Interviewer: What is the target?

Designer: Phosphoribosylglycinamide formyltransferase 1 from Actinomycetota, an enzyme of purine synthesis. The sequence here may be just one domain of it.

Interviewer: And the site?

Designer: A largely hydrophobic patch beside a strand, with loops around it. A 66-residue minibinder meets it mainly with its second helix and third strand. The structures and every effect on binding come from computation, not measurement.

Interviewer: The target sequence is: MRIAVLASGSGTILQAMIEASIPIQLVVTDRQCTAETIATHNNITLIRVERNSYGKDFDRDTYTCEVRDALIDHKIDLIAMAGFGTILNKPIYDDFSNRILNTHPSLLPSFPGWHAVEEALEYGVK

The binder starts as: MRRYHVEAESREGVERMDLDERELRRYLERRFGELIALLVMAAMIGAEVPVAEGELNGVRIRIELE

Here is the predicted structure of the unmutated complex.
């Protein structure tokens, strides 16, 4: 089983997985962050897929496809979302159906203006 | 002792459970195998993440620290 970890911040979850001796084939980040340093220190392949926008003009479909393509290119079987600060949409769920584990601080409530709340949370990920 | 609320939905129905750490590990191992159980336990116990959720092997699961 080939596992990828998606992270955007401190990499605390990634570190815990490494300490548990979980074989991780790929770390994907959306920005420069401490998780990148953890990956390279542990000789884990790192790919950064940077966003070109954090505003309402963000093309989430195209971004998600770039992440998905990187995962496919590395023959990933399971995705662990471990503090990843960009919400991914349909393209990755189509190709990785039944192969995605999410971890997060809480369930996000549904509100009017859902996308605005979602974008604010993405920007604030540490 | 920490306790976890677990909700698992499959074609066969919905399971709702309140489990301690050992029971959670055993349930995850039985349902998803040792590696996925280790992943979840590393996140929830090792890194103290309060929620893990996903759709795995046709099972929609959510685990939440109480």
């Amino acid at each position: 089983m080939r596992i990828a970890v998606l992270a955007s911040g401190s990499g605390t979850i990634l570190q815990a997985m490494i300490e548990a001796s979980i074989p991780i084939q790929l770390v994907v980040t959306d920005r420069q962050c401490t998780a990148e340093t953890i990956a390279t220190h542990n000789n884990i392949t790192l790919i950064r897929v940077e966003r070109n926008s954090y505003g309402k003009d963000f093309d989430r479909d195209t971004y998600t496809c770039e992440v998905r393509d990187a995962l496919i290119d590395h023959k990933i079987d399971l995705i662990a979302m471990a503090g990843f600060g960009t919400i991914l949409n349909k393209p990755i769920y189509d190709d990785f159906s039944n192969r995605i584990l999410n971890t997060h601080p809480s369930l996000l409530p549904s509100f009017p203006g859902w996308h605005a709340v979602e974008e604010a949370l993405e920007y604030g990920v540490k | 002792m920490r306790r976890y609320h677990v909700e698992a939905e499959s074609r066969e129905g919905v399971e709702r459970m309140d489990l301690d750490e050992r029971e959670l590990r055993r349930y995850l191992e039985r349902r998803f195998g040792e590696l996925i159980a280790l992943l979840v336990m590393a996140a929830m116990i090792g890194a103290e993440v309060p929620v893990a959720e996903g759709e795995l092997n046709g099972v929609r699961i959510r685990i939440e620290l109480e």

What does tyrosine in place of the binder's Val49 do?

Designer: Predicted binding is far weaker, and the mutant cannot be placed on the target with confidence. Val49 sits in a loop, against the target's Ile13, Thr103 and His104. An aromatic ring may be too large there, but the uncertain structure makes that a guess.

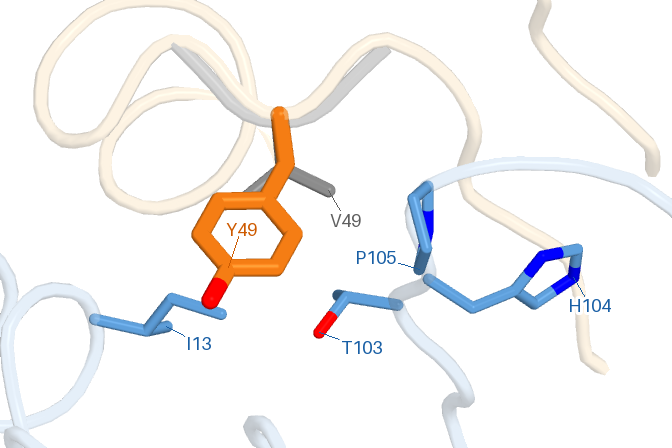
Tyrosine in place of Val49, laid onto the earlier pose near the target's Ile13, Thr103 and His104, with the old side chain gray, the new one orange and the target blue. Only one of the repeated predictions is pictured each time, with dashes for its possible hydrogen bonds; the text goes by what most predictions agree on, which may be fewer bonds.

Interviewer: What about valine in place of Ala52, in the third strand?

Designer: That is computed to be favorable, and the mutant becomes the incumbent, the best design so far and the base for further changes. Both side chains only graze the target's Leu101, Asn102 and Thr103. Nearby, the binder's Leu56 trades Arg99 for Leu101, while its Val40 leaves Leu101 and Val49 leaves His104. The contacts offer no clear explanation, though valine's preference for strands may help.

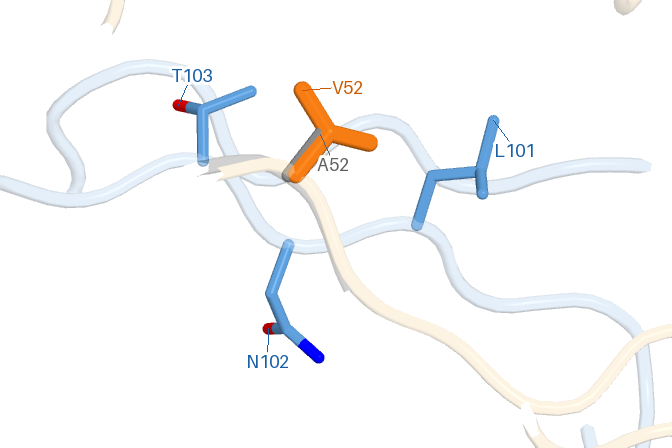
Valine in place of Ala52, beside the target's Leu101, Asn102 and Thr103.

Interviewer: And leucine in place of Ala47, in the second helix?

Designer: Predicted binding is much weaker. Alanine nestles against the target's Thr12 and Ile13, whereas leucine touches Ile13 and Ala16. The binder's Ala42 also loses the target's Met17. Despite new backbone hydrogen bonds from the binder's Glu55, the larger side chain seems to spoil a close fit between helices.

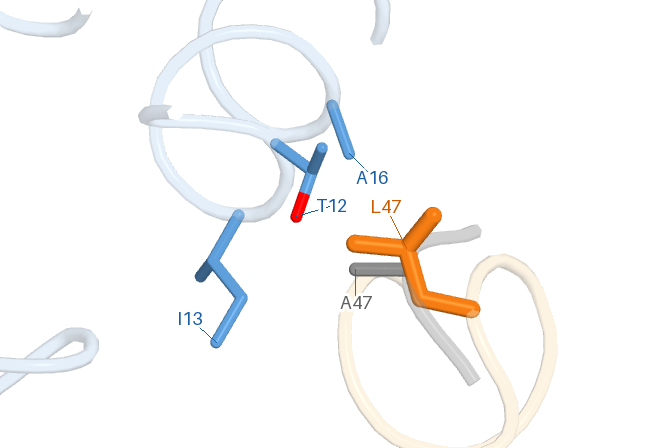
Leucine in place of Ala47, with the target's Thr12, Ile13 and Ala16.

Interviewer: Suppose we combine methionine in place of Val49, alanine in place of Gly58, asparagine in place of Arg62 and aspartate in place of Glu64?

Designer: The set is computed to be strongly unfavorable. Met49 touches the target's Pro105 instead of Ile13 and Thr103, and the binder's Pro50 loses His104 and Pro105. Ala58 keeps the backbone hydrogen bond to the target's Asn98, while positions 62 and 64 lose only faint contacts. I suspect the disturbed loop around 49, but this mutant cannot single out a cause.

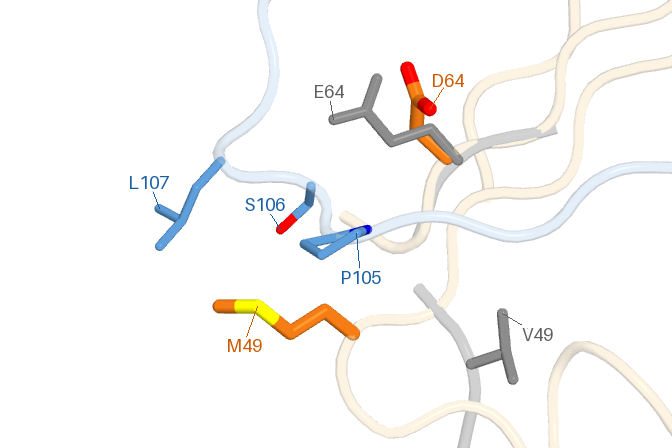
Methionine in place of Val49 and aspartate in place of Glu64, near the target's Pro105, Ser106 and Leu107, with the old binder laid onto the new pose.

Interviewer: How does tyrosine in place of Val52 fare?

Designer: Predicted binding becomes far weaker, with no reliable bound arrangement. Valine lies lightly against the target's Leu101, Asn102 and Thr103. Perhaps there is room for a little more than alanine, but not for a ring.

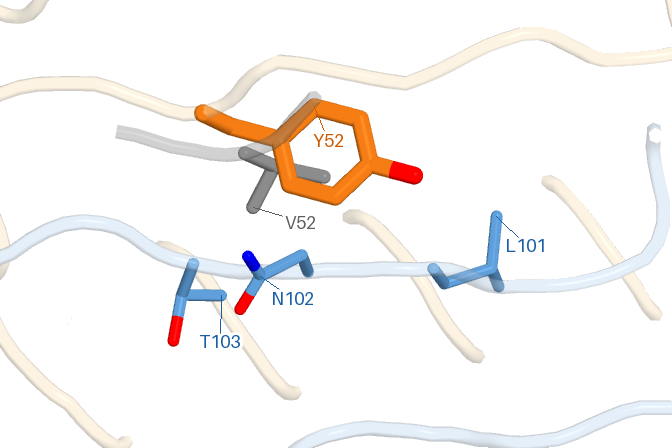
Tyrosine in place of Val52, by the target's Leu101, Asn102 and Thr103.

Interviewer: What about isoleucine in place of Leu35, in the second helix?

Designer: Predicted binding is about the same, so leucine stays. Leucine touches the target's Met1 and Ile3. Isoleucine keeps only Met1, while the binder's Leu39 picks up the target's Ala80. Reaching Ile3 from this position appears dispensable.

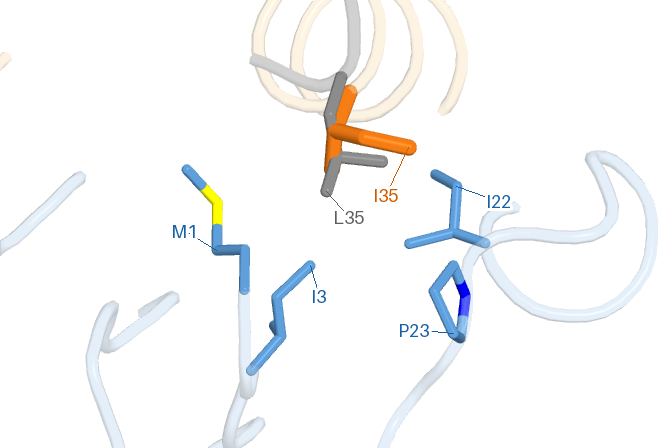
Isoleucine in place of Leu35, with the target's Met1, Ile3, Ile22 and Pro23.

Interviewer: Take phenylalanine in place of Leu35, isoleucine in place of Leu38, glutamine in place of Glu53 and aspartate in place of Glu55 together.

Designer: The computed effect is very unfavorable. Phe35 adds the target's Ile22 and Pro23, Ile38 retains Ile22, and Asp55 gains hydrogen bonds to the backbone from Asn98 to Ile100. But Gln53 gives up glutamate's hydrogen bond to the target's His104 and rests against Trp114. The binder's Val51 also loses its backbone bond to His104. Those losses may outweigh the additions, though the changes cannot be judged separately.

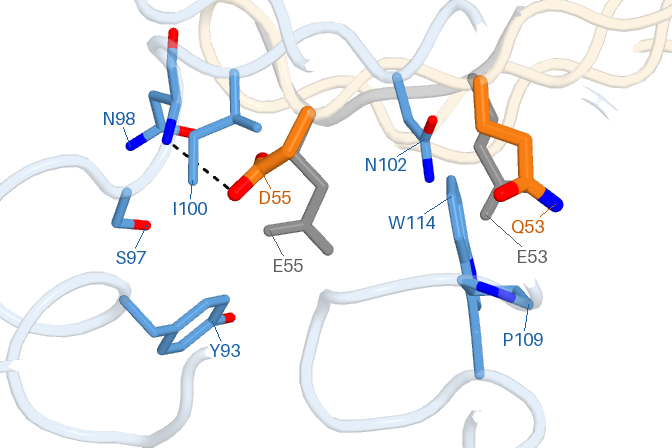
Glutamine in place of Glu53 and aspartate in place of Glu55, among the target's Asn98, Ile100, Asn102 and Trp114.

Interviewer: And tryptophan in place of Leu39, in the second helix?

Designer: It makes predicted binding much weaker. Leucine sits among the target's Ile3, Met17, Ile22 and Leu101. Tryptophan loses Ile3 and reaches Ala80 and Thr103, while the binder's Ala42 comes away from Met17. The hydrophobic chemistry suits this patch, but the bulk probably displaces the helix.

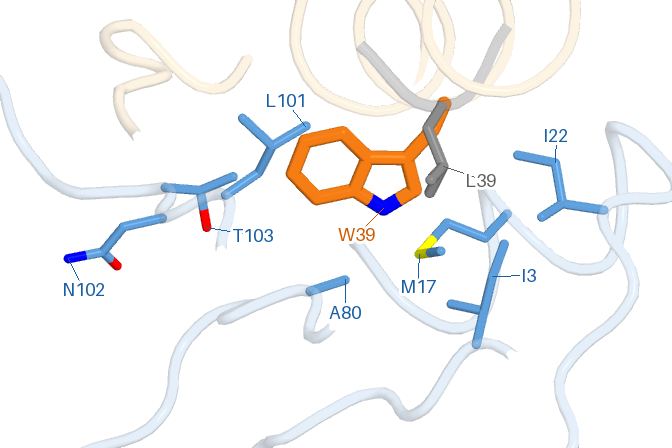
Tryptophan in place of Leu39, amid the target's Ile3, Met17, Ile22, Ala80, Leu101 and Thr103.

Interviewer: What does serine in place of Asn57 do?

Designer: It leaves predicted binding essentially unchanged and is not kept. Either small polar residue in this loop just brushes the target's Asn98. A new contact between the binder's Ile36 and the target's Leu78 brings no evident benefit.

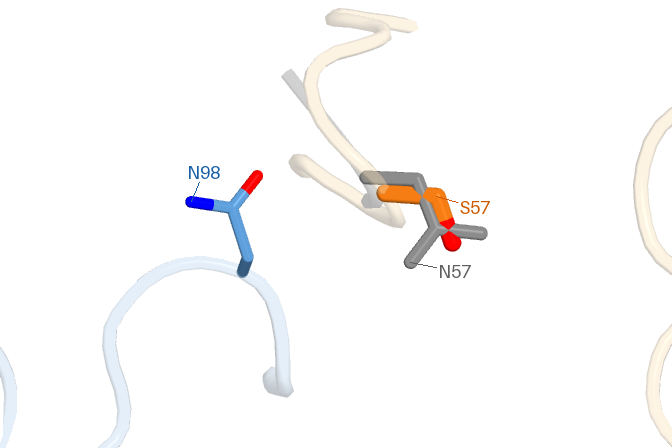
Serine in place of Asn57, near the target's Asn98.

Interviewer: And isoleucine in place of Val51, in the third strand?

Designer: The change is computed to be neutral, so valine remains. Both lie against the target's His104 and form a backbone hydrogen bond with it. Both are also branched residues suited to strands, which may make them interchangeable here.

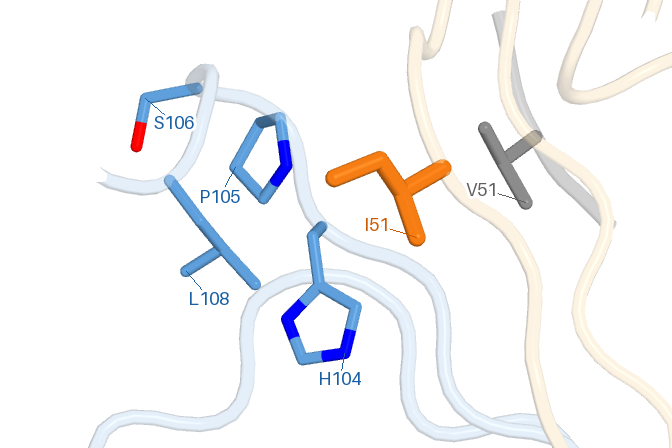
Isoleucine in place of Val51, alongside the target's His104, Pro105 and Ser106.

Interviewer: How about tyrosine in place of Leu35?

Designer: Predicted binding is weaker. Leucine's packing against the target's Met1 and Ile3 dwindles to a glancing contact with Met1. A rigid ring with a polar tip seems to fit this hydrophobic spot less well than an aliphatic side chain.

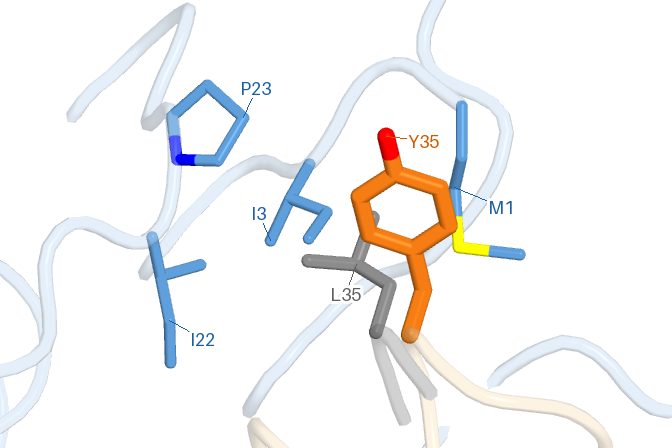
Tyrosine in place of Leu35, with the target's Met1, Ile3, Ile22 and Pro23.

Interviewer: What about aspartate in place of Glu64, by itself?

Designer: There is no appreciable change in predicted binding, and the incumbent stands. Glutamate, in the fourth strand, only skims the target's Ser106, and the shorter aspartate makes no lasting contact. This suggests that the earlier combined mutant containing it suffers from its other changes.

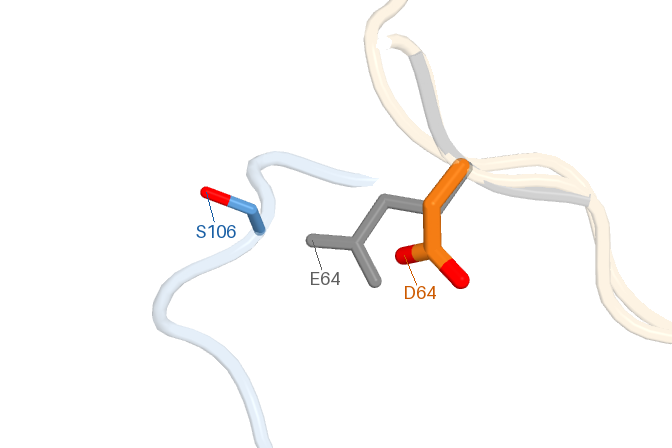
Aspartate in place of Glu64, near the target's Ser106.

Interviewer: And aspartate in place of Glu53, in the third strand?

Designer: Predicted binding is stronger, making this the new incumbent. Aspartate preserves the backbone pairing with the target's Asn102 and the hydrogen bond to His104, and adds a side-chain hydrogen bond to Asn102. The binder's Leu39 also gains the target's Ala80. The shorter side chain apparently holds its carboxylate where both polar partners can reach it.

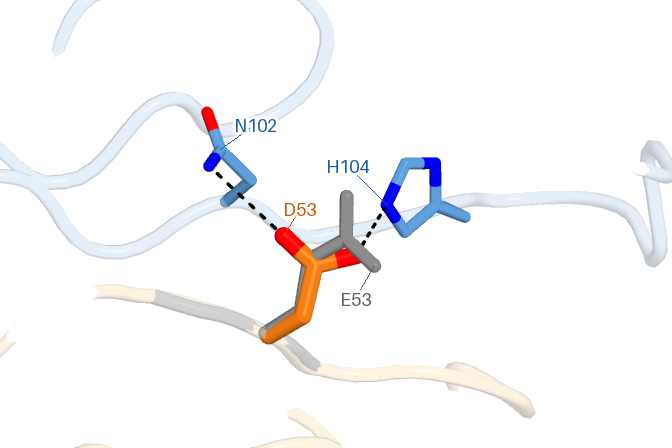
Aspartate in place of Glu53, with the target's Asn102 and His104.

Interviewer: Now combine methionine in place of Ala42, asparagine in place of Pro50, threonine in place of Asp53 and leucine in place of Asn57.

Designer: Together they are computed to be highly unfavorable. Met42 touches the target's Ala20 rather than Met17. Asn50 keeps Ser106 but loses proline's contacts with His104 and Pro105. Thr53 retains the backbone pairing without aspartate's side-chain hydrogen bonds, and Leu57 remains marginal. Several of these losses could contribute.

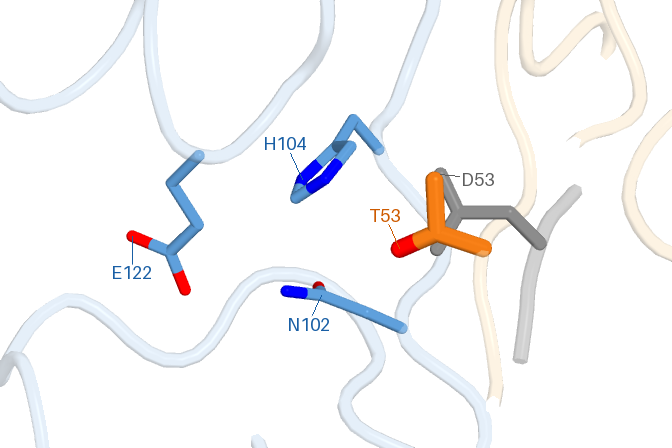
Threonine in place of Asp53, near the target's Asn102, His104 and Glu122.

Interviewer: What happens with threonine in place of Arg31, in the first helix?

Designer: Predicted binding hardly moves, and arginine stays. Neither residue has a persistent contact with the target, which probably explains why the lost charge matters so little.

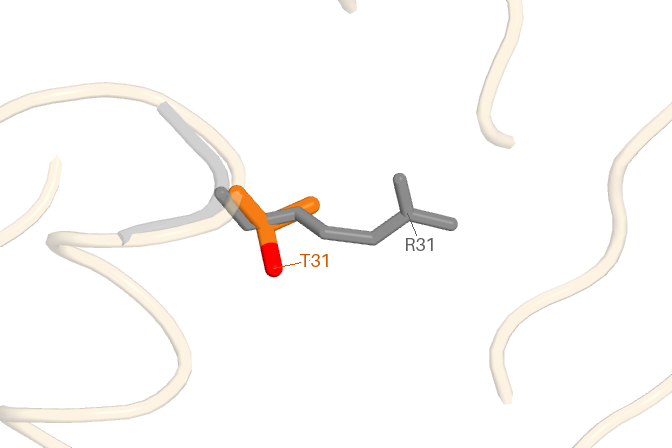
Threonine in place of Arg31, with no target residue close enough to be drawn.

Interviewer: How about alanine in place of Leu35, isoleucine in place of Leu39, asparagine in place of Gly58 and glutamine in place of Glu66?

Designer: That combination is computed to be favorable, and the new incumbent carries all of it. Ala35 touches only the target's Met1, giving up Ile3 and Pro23. Ile39 holds Ile3, Met17 and Ile22, and swaps Ala80 for Leu101. Asn58 adds a side-chain hydrogen bond to the target's Asn98 alongside the backbone one, and the binder's Asn57 now bonds to Asn98 through its backbone too. Gln66 stays off the interface. The repacked helix and the better anchored loop are both plausible causes, but neither is tested alone.

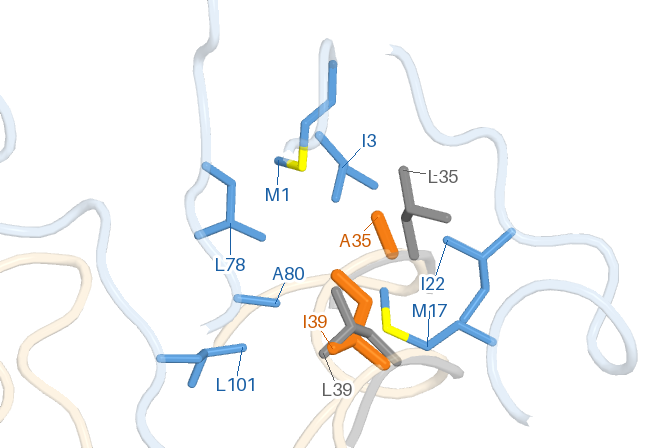
Isoleucine in place of Leu39 and alanine in place of Leu35, with the target's Met1, Ile3, Met17, Ile22 and Leu101.

Interviewer: And alanine in place of Val59, in the fourth strand?

Designer: It is computed to make little difference, so valine is retained. Both residues have only a faint contact with the target's Asn98, so there seems little to lose.

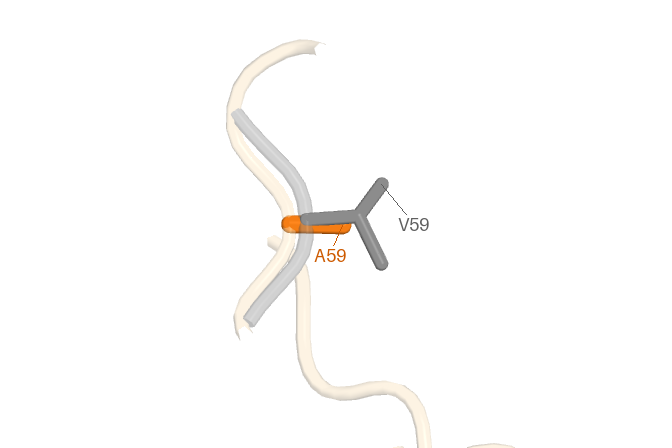
Alanine in place of Val59, with no target residue near enough to be shown.

Interviewer: What about lysine in place of Asp53?

Designer: Predicted binding is far weaker. The backbone pairing with the target's Asn102 survives, but the side-chain hydrogen bonds to Asn102 and His104 disappear. The binder's Val51 also loses its hold on His104. Lysine is long and positive, and its amine cannot accept hydrogen bonds as a carboxylate does, which likely unsettles this stretch of strand.

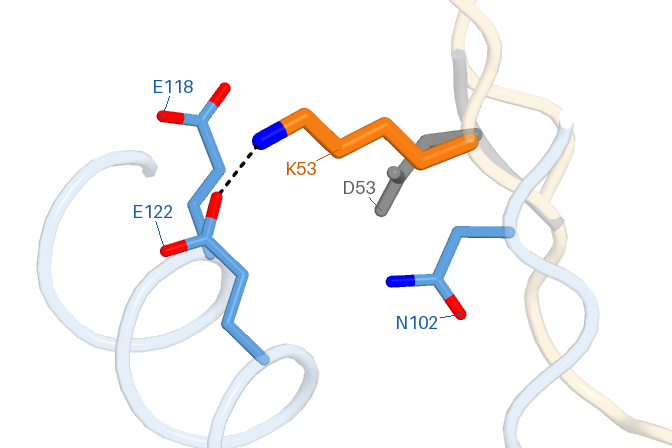
Lysine in place of Asp53, near the target's Asn102, Glu118 and Glu122, with the old binder laid onto the new pose.

Interviewer: Which design comes out best overall?

Designer: The incumbent carrying Ala35, Ile39, Val52, Asp53, Asn58 and Gln66. Its predicted binding is far stronger than the starting design's, and its interface is modelled with confidence.

Its sequence is: MRRYHVEAESREGVERMDLDERELRRYLERRFGEAIALIVMAAMIGAEVPVVDGELNNVRIRIELQ

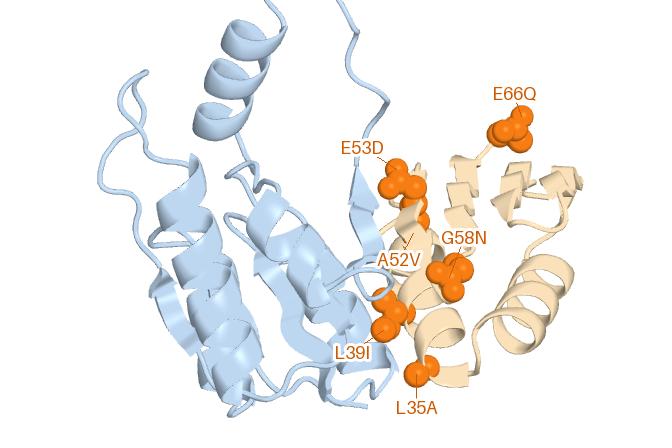
The whole final complex, with the target pale blue, the binder pale orange and the side chains that differ from the start as orange spheres.

Interviewer: So what does this target want from a binder?

Designer: The predictions favor a closely fitting hydrophobic helix beside a hydrogen-bonded strand. On the binder's helix, that means an aliphatic residue at 39, facing the target's Ile3, Met17, Ile22 and Leu101, supported by Leu38 and Val40. Alanines at 42 and 47 let the helix lie close, and 35 accepts alanine, leucine or isoleucine in the designs seen.

Val49 and Pro50 lead into the strand, where the predictions favor valine or isoleucine at 51 and valine at 52. The backbones of 51 and 53 pair with the target's His104 and Asn102, and a short carboxylate at 53 bonds to both. Beyond that, the binder's Leu56 covers Arg99 and Leu101, and its asparagines at 57 and 58 engage Asn98.

They disfavor aromatic rings at 35, 39, 49 and 52, leucine at 47, and giving up the acid at 53. Extra contacts alone are a poor guide, since several mutants gain them and still have much weaker predicted binding.